Mutating a minibinder against Vibrio glucosamine-6-phosphate deaminase

A tyrosine sat on a helix of the target, glucosamine-6-phosphate deaminase from Vibrio, offering a binder both an aromatic ring and a hydroxyl group. Nearby lay a few hydrophobic side chains and a loop bearing a glutamate. All the structures and binding effects described here were computed, and would need experiments to confirm them.

Target sequence: MTDTTNLSNEQLSLLGKALLSVQRLENSLYQSIRALCKQNSSSDTQAIENLTSEQFLKGTITELKPVIQQLYDVFGETLALSSAELNEFLYKRNLVSLSFWQVTTTSVKGNEKLANPTQFLQELIDQCDLWLTKVDHK

Starting binder, 63 residues: SLTFQEKYDMKVDKMSIKQLRKELRKLHKLIDKAENSDDSSERLSRLARMEYRVLNEYIRQQQ

Predicted starting complex, target first:
């Protein structure tokens, strides 16, 4: 059955690739931070150590601000991604994972939309590949 | 010190839905213009990051 959204088959394929790229990066970030916690056990890492992979960096940017601040207060430059890079990933991840239907469908009146969904998906895939390389080499 | 994007993100956090809609429409015009005039990929990327941030907050506030 053909999808009745405004997305082409090519865009749906890119969406699948983007979602997988996001999941791979999320897992790699989680594993790298867990490794840092093992190397640097202290009372300052306890809240971070208690997060499961399913809880890690889930939520809106507003909800995640304290968690991100804590990560950079504790680990700083030992983290593979800068604070700016992590924030960029998170709001792009939220668009693709939580809101993509809303920002691409013509059937939702009054909603604002992505200017170029194909470009968004292609860039996100490429960025996740680059960020994954940084995280894996750290 | 704060980068441009960090300052922009703080500004977006304080916008109402009405301000966000207006900002998004401005960004879409700038993106369209930049795409048609062969502007640098750096400027297009900066505008895109701004769009994604504004749209993210717009959606958040509708919920």
């Amino acid at each position: 059955m053909t999808d009745t959204t405004n997305l082409s088959n090519e865009q749906l394929s890119l969406l699948g690739k983007a979602l997988l790229s996001v999941q791979r990066l999320e897992n790699s970030l989680y594993q790298s931070i867990r490794a840092l916690c093992k190397q640097n056990s202290s009372s300052d890492t306890q809240a971070i150590e208690n997060l499961t992979s399913e809880q890690f960096l889930k939520g809106t940017i507003t909800e995640l601000k304290p968690v991100i601040q804590q990560l950079y207060d504790v680990f700083g430059e030992t983290l593979a991604l800068s604070s700016a890079e992590l924030n960029e990933f998170l709001y792009k991840r939220n668009l693709v994972s939580l809101s993509f239907w809303q920002v691409t469908t013509t059937s939702v009146k009054g909603n604002e939309k992505l200017a170029n969904p194909t470009q968004f998906l292609q860039e996100l895939i490429d960025q996740c590949d680059l960020w994954l390389t940084k995280v894996d080499h750290k | 010190s704060l980068t441009f994007q960090e300052k922009y993100d703080m500004k977006v956090d304080k916008m109402s839905i009405k301000q966000l809609r207006k900002e998004l429409r401005k960004l879409h015009k700038l993106i369209d213009k930049a795409e048609n005039s062969d502007d640098s990929s750096e400027r297009l990327s900066r505008l895109a990051r701004m769009e994604y941030r504004v749209l993210n907050e717009y959606i958040r506030q509708q919920q």

The tyrosine was Y91 and the glutamate E112. The binder's third helix stretched across both, while its second helix met the loop. Each trial mutated the best design so far, the incumbent, and was compared with it.

In trial 1, R25H+E35Q+E51Q was predicted to hinder binding severely. Binder R25 had formed a salt bridge with target E112, and binder E35 had grazed the edge of the site. Binder E51 had rested against target L114 and hydrogen-bonded to the backbone of A115. The variant had no reliable bound structure, and no single mutation could be blamed.

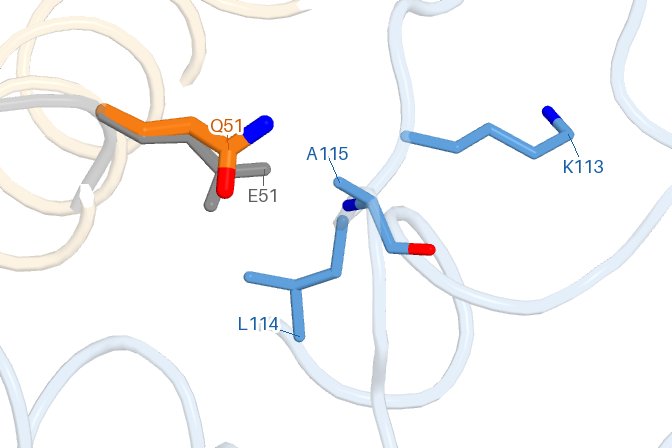
E51Q overlaid on the earlier pose near target K113, L114 and A115, with the old side chain gray, the new one orange and target residues blue. The close-ups each come from a single predicted structure, whose polar contacts are dashed; some don't hold up in repeat predictions, and the text doesn't count them.

In trial 2, Y58K rendered the binder far less potent in its predicted binding. The tyrosine, on the third helix, had lain against target E112. Lysine might seem a natural partner for a glutamate, but no convincing complex emerged, suggesting that an opposite charge was not enough here.

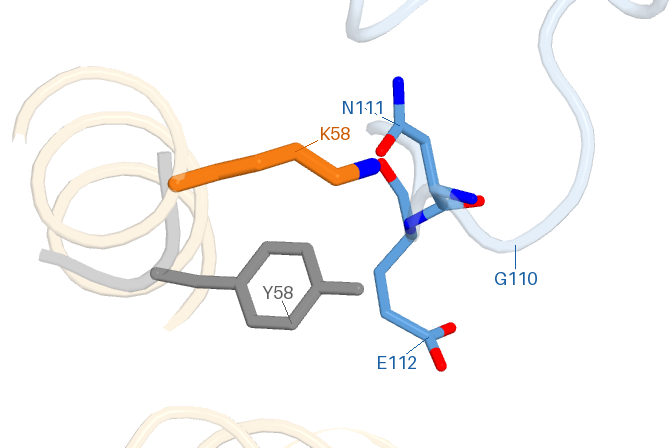
Y58K overlaid on the earlier pose beside target G110, N111 and E112.

In trial 3, the A48G variant was predicted to bind more favorably than the incumbent, and replaced it. Neither residue at this third-helix position touched the target consistently. Elsewhere, binder H28 gained contact with target A115, and binder I59 lost contact with target S99. Removing a methyl group may have let the helices settle differently, but the contacts gave no clear explanation.

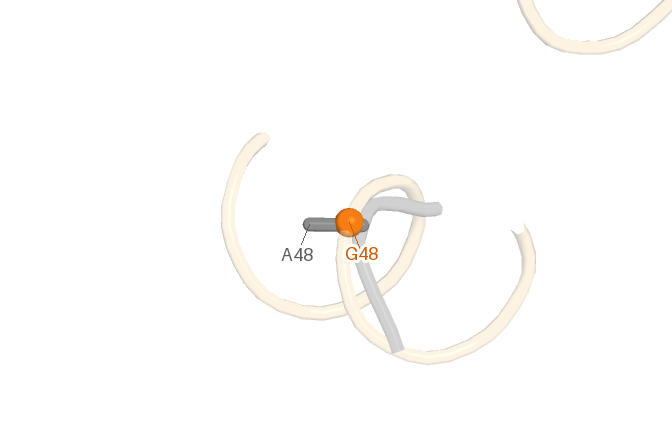
A48G, with no target residue close enough to draw.

Trial 4 modified the binder through D9N+R25E+I59L, and its predicted affinity fell. Binder position 9, on the first helix, lost a faint contact with target Y91, while L59 reached target Q102 as well as V103. The charge reversal at binder position 25 traded the salt bridge to target E112 for contact with N111. Putting an acid near E112 was a plausible cost, though it was not tested alone.

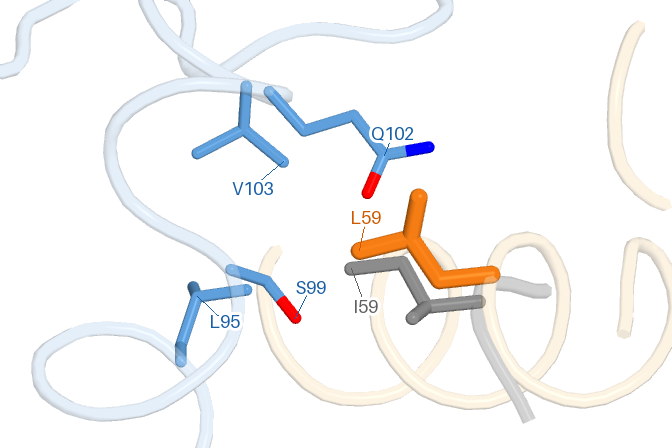
I59L with target L95, S99, Q102 and V103.

For this binder, R21V+R25D+Y58R in trial 5 was computed to hinder binding. Both second-helix arginines had made salt bridges to target E112, and their replacements only brushed N111. The binder's new R58 lay against E112 and hydrogen-bonded to its backbone, which apparently did not make up for the lost charge pairs.

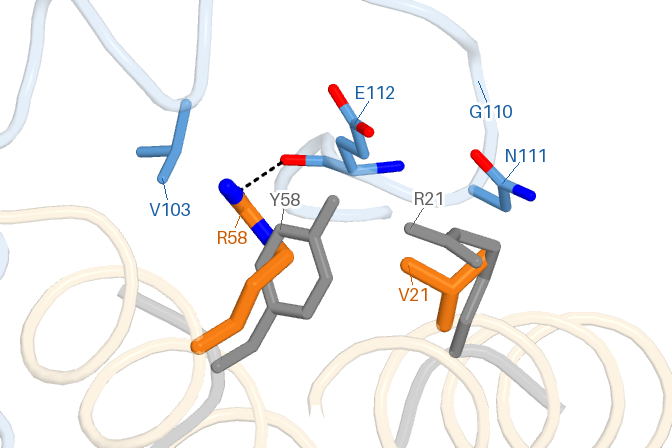
Y58R and R21V with target V103, G110, N111 and E112.

H28D+L55T+N56E, in trial 6, left the binder far weaker in prediction, with no dependable placement on the target. Binder H28 and N56 had hydrogen-bonded to the backbones of target K113 and Y91, respectively. Binder L55 had nestled among target L95, V103, E112 and L114, a largely hydrophobic pocket that a small, polar threonine would probably fill poorly.

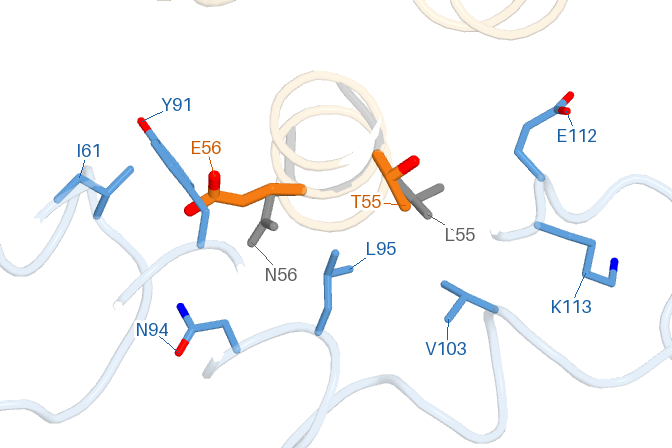
L55T and N56E overlaid on the earlier pose near target Y91, L95, V103 and E112.

In trial 7, the Y52A variant was computed to bind more favorably than the incumbent and was carried forward. This third-helix tyrosine had touched target K92, L95, L114 and F120 and hydrogen-bonded to E123. Alanine kept only K92, while binder S45 picked up a hydrogen bond to target E123. Despite its many contacts, the ring may have been an awkward fit.

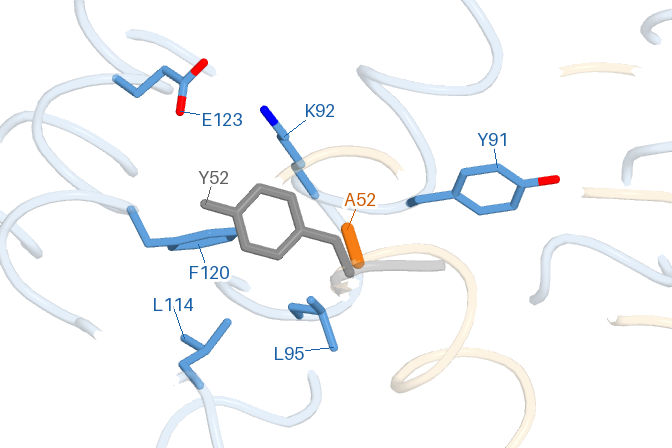
Y52A with target Y91, K92, L95, L114, F120 and E123.

Trial 8 introduced H28I+I31G+L55Q, and computed affinity fell sharply, leaving no credible complex. Binder H28 and I31 had both leaned on target A115. Isoleucine's side chain could not supply histidine's hydrogen bond, glycine offered no side chain, and glutamine brought a polar amide to the leucine's pocket. Any of these could have contributed.

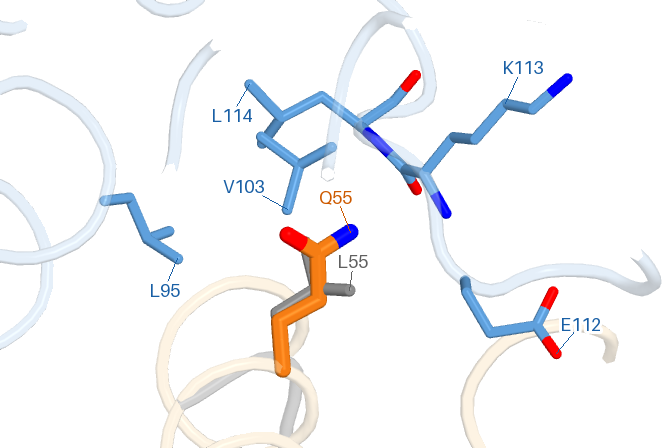
L55Q overlaid on the earlier pose among target L95, V103, E112, K113 and L114.

In trial 9, I59G was predicted to hinder binding. Near the end of the third helix, the isoleucine had lightly touched target L95, S99, Q102 and V103, whereas glycine made no lasting contact. Either that loose packing was useful, or glycine's flexibility may have unsettled the helix.

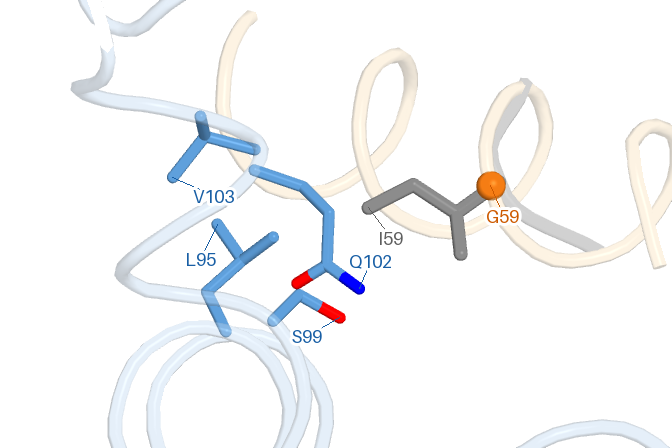
I59G with target L95, S99, Q102 and V103.

I31L+L55A+N56L, in trial 10, made the modelled binder much less potent, and its position on the target became uncertain. The mutations reshaped the side chain against target A115, shortened the one in the hydrophobic pocket, and removed the amide that had bonded to the backbone of target Y91. Their effects could not be separated.

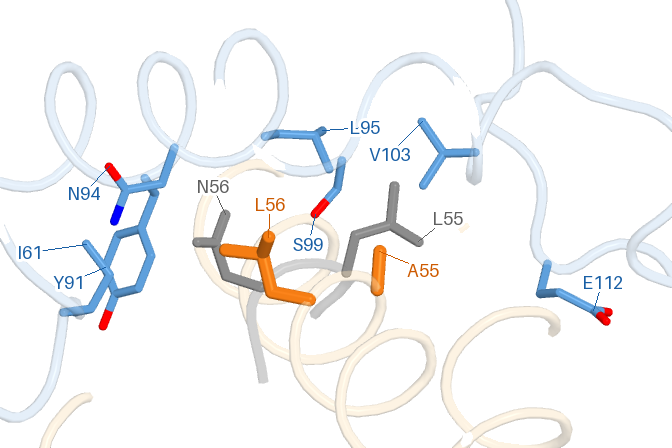
N56L and L55A with target Y91, N94, L95, V103 and E112.

In the trial 11 simulations, the E51L+N56Y+Y58K variant was predicted to bind far less favorably than the incumbent and found no clear binding mode. It replaced the side chains that had hydrogen-bonded to the target backbone at A115 and Y91. It also carried Y58K, which had already done badly alone.

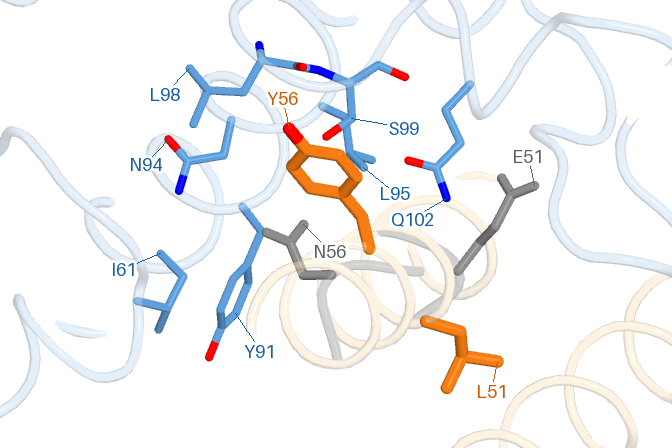
N56Y and E51L overlaid on the earlier pose, with target I61, Y91, N94 and L95.

With A52N in trial 12, predicted affinity dropped steeply and no trustworthy complex remained. The binder's alanine had sat against target K92. Size alone could not explain the result, since the larger tyrosine had been tolerated here. Perhaps asparagine's amide lacked good partners near the hydrophobic target residues L95 and F120.

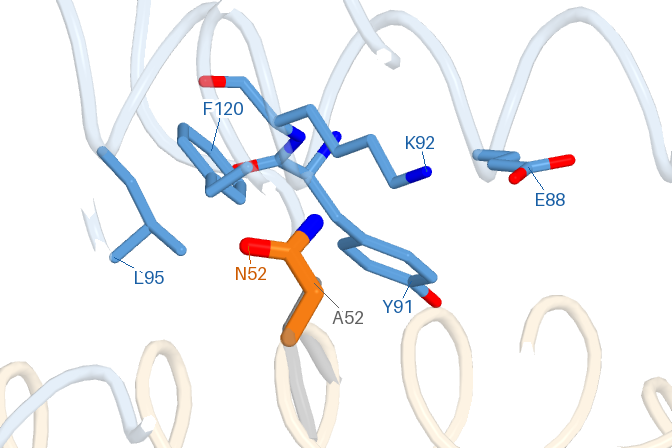
A52N overlaid on the earlier pose near target E88, Y91, K92, L95 and F120.

For this binder, E51L+A52Y+L55V in trial 13 was expected to hinder binding greatly, and it gave no reliable pose. Earlier designs had docked with tyrosine at position 52, so suspicion fell on the other two mutations. One removed the hydrogen-bonding partner of target A115, and the other put a shorter, beta-branched side chain in the pocket.

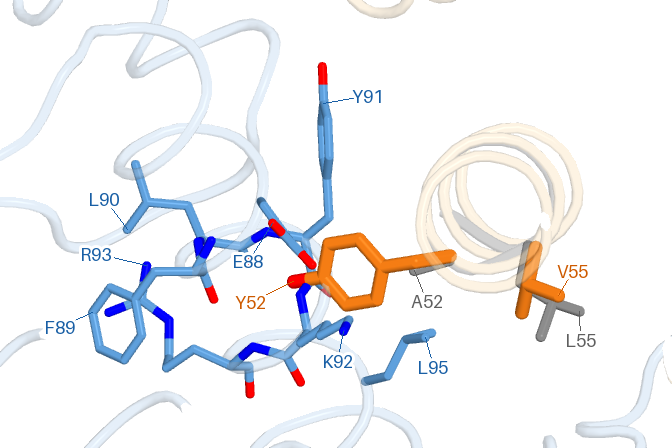
A52Y and L55V overlaid on the earlier pose, with target E88, Y91, K92 and L95.

In trial 14, E51V rendered the binder far less potent in its computed binding, with no settled placement. Valine was hydrophobic enough to suit target L114, but lacked glutamate's reach and its ability to accept a hydrogen bond from the A115 backbone. This single mutation suggested that binder E51 anchored the target loop.

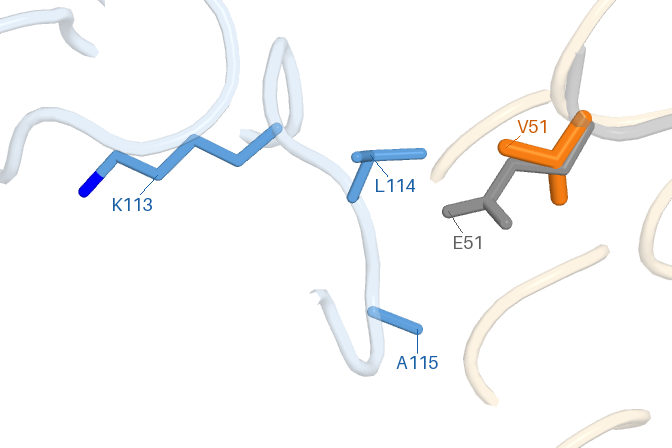
E51V overlaid on the earlier pose beside target K113, L114 and A115.

In trial 15, the A52K variant was expected to bind much less favorably than the incumbent and could not be placed with confidence. A long, positive side chain replaced the methyl group that had touched target K92. Repulsion between the lysines, or the cost of burying a charge, could account for that.

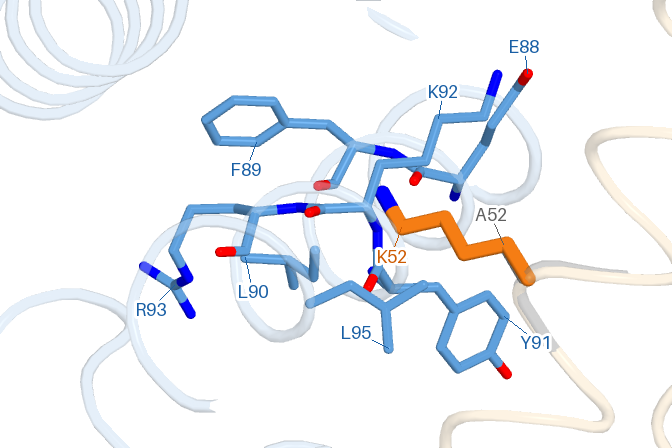
A52K overlaid on the earlier pose near target E88, Y91, K92 and L95.

Trial 16 modified the third helix through L44K+R49F+Y58N, and predicted affinity rose, making this variant the incumbent. Binder F49 kept the arginine's contact with target E88 and added Y91, possibly a favorable meeting of aromatic rings. Binder K44 only grazed target E123, as did binder N58 with target E112.

Elsewhere, binder Q5 gained hydrogen bonds to target N87 and the backbone of A84. Binder D13 lost its salt bridge to target K65, and binder S45 its bond to target E123. The credit belonged to the three mutations as a set.

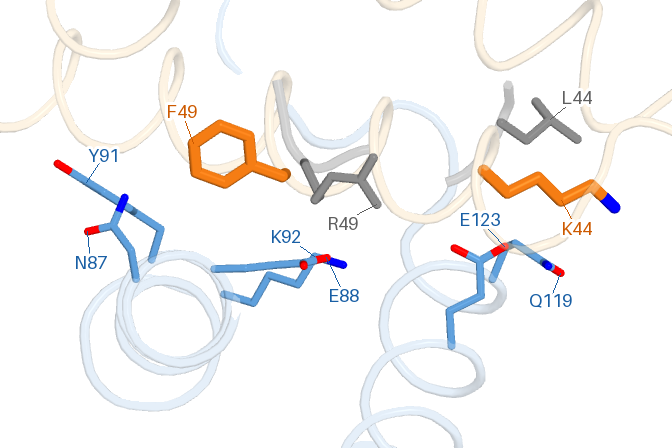
R49F and L44K with target N87, E88, Y91, K92, Q119 and E123.

In trial 17, L24K+G48D+L55Q was computed to hinder binding severely, yielding no convincing complex. Binder L24 had rested on target N111 and E112, and binder G48 lay just within reach of target K92 and F120. Charges at these positions may have been hard to accommodate, and glutamine again replaced the pocket leucine.

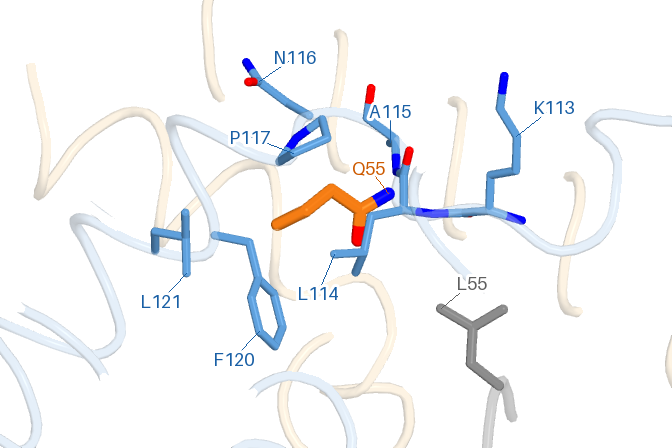
L55Q overlaid on the earlier pose, with target K113, L114, A115 and F120.

L55M, in trial 18, rendered the binder less potent in predicted binding. Methionine touched the same target residues as leucine: L95, V103, E112, K113 and L114. Binder H28 gained contact with target N111, but binder S45 and I59 lost theirs with target Q127 and Q102. The pocket seemed to accept another hydrophobic residue while preferring leucine's branched shape.

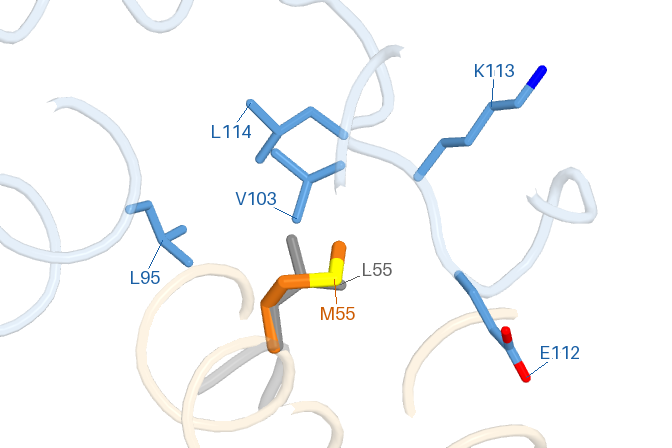
L55M among target L95, V103, E112, K113 and L114.

In simulations for trial 19, the N56Y variant was predicted to bind far less favorably than the incumbent, with no dependable pose. The binder's asparagine had both pressed against target Y91 and hydrogen-bonded to its backbone. A bulky ring probably could not reproduce that close fit.

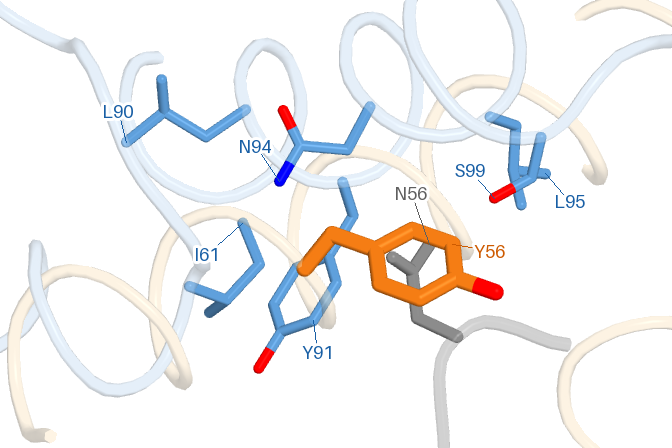
N56Y overlaid on the earlier pose near target I61, Y91, N94 and L95.

The best design overall came from trial 16 and carried L44K+A48G+R49F+Y52A+Y58N. Its predicted binding was far better than that of the starting binder, and its interface was modelled with confidence.

Final binder: SLTFQEKYDMKVDKMSIKQLRKELRKLHKLIDKAENSDDSSERKSRLGFMEARVLNENIRQQQ

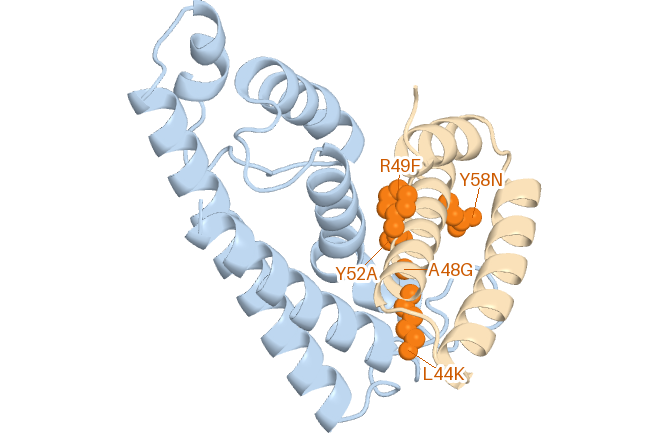
The whole final complex, with the target pale blue, the binder pale orange and side chains that differ from the start as orange spheres.

Against this target, the predictions favored an interface built around three residues of the binder's third helix. Leucine at 55 filled the pocket lined by target L95, V103 and L114, while glutamate at 51 and asparagine at 56 hydrogen-bonded to the target backbone at A115 and Y91. Every variant that altered one of them ranked lower. On the second helix, the favored designs kept H28 and the hydrophobic L24 and I31 against the target loop, along with arginines at 21 and 25, though these were only tested in combinations.

Around that core, the predictions preferred glycine at binder position 48, alanine at 52 and a hydrophobic side chain such as isoleucine at 59. Phenylalanine at 49, beside target Y91, was favored in the company of lysine at 44 and asparagine at 58. The clearest things to avoid in the binder were valine at 51, asparagine or lysine at 52, tyrosine at 56 and lysine at 58, with smaller predicted penalties for methionine at 55 and glycine at 59.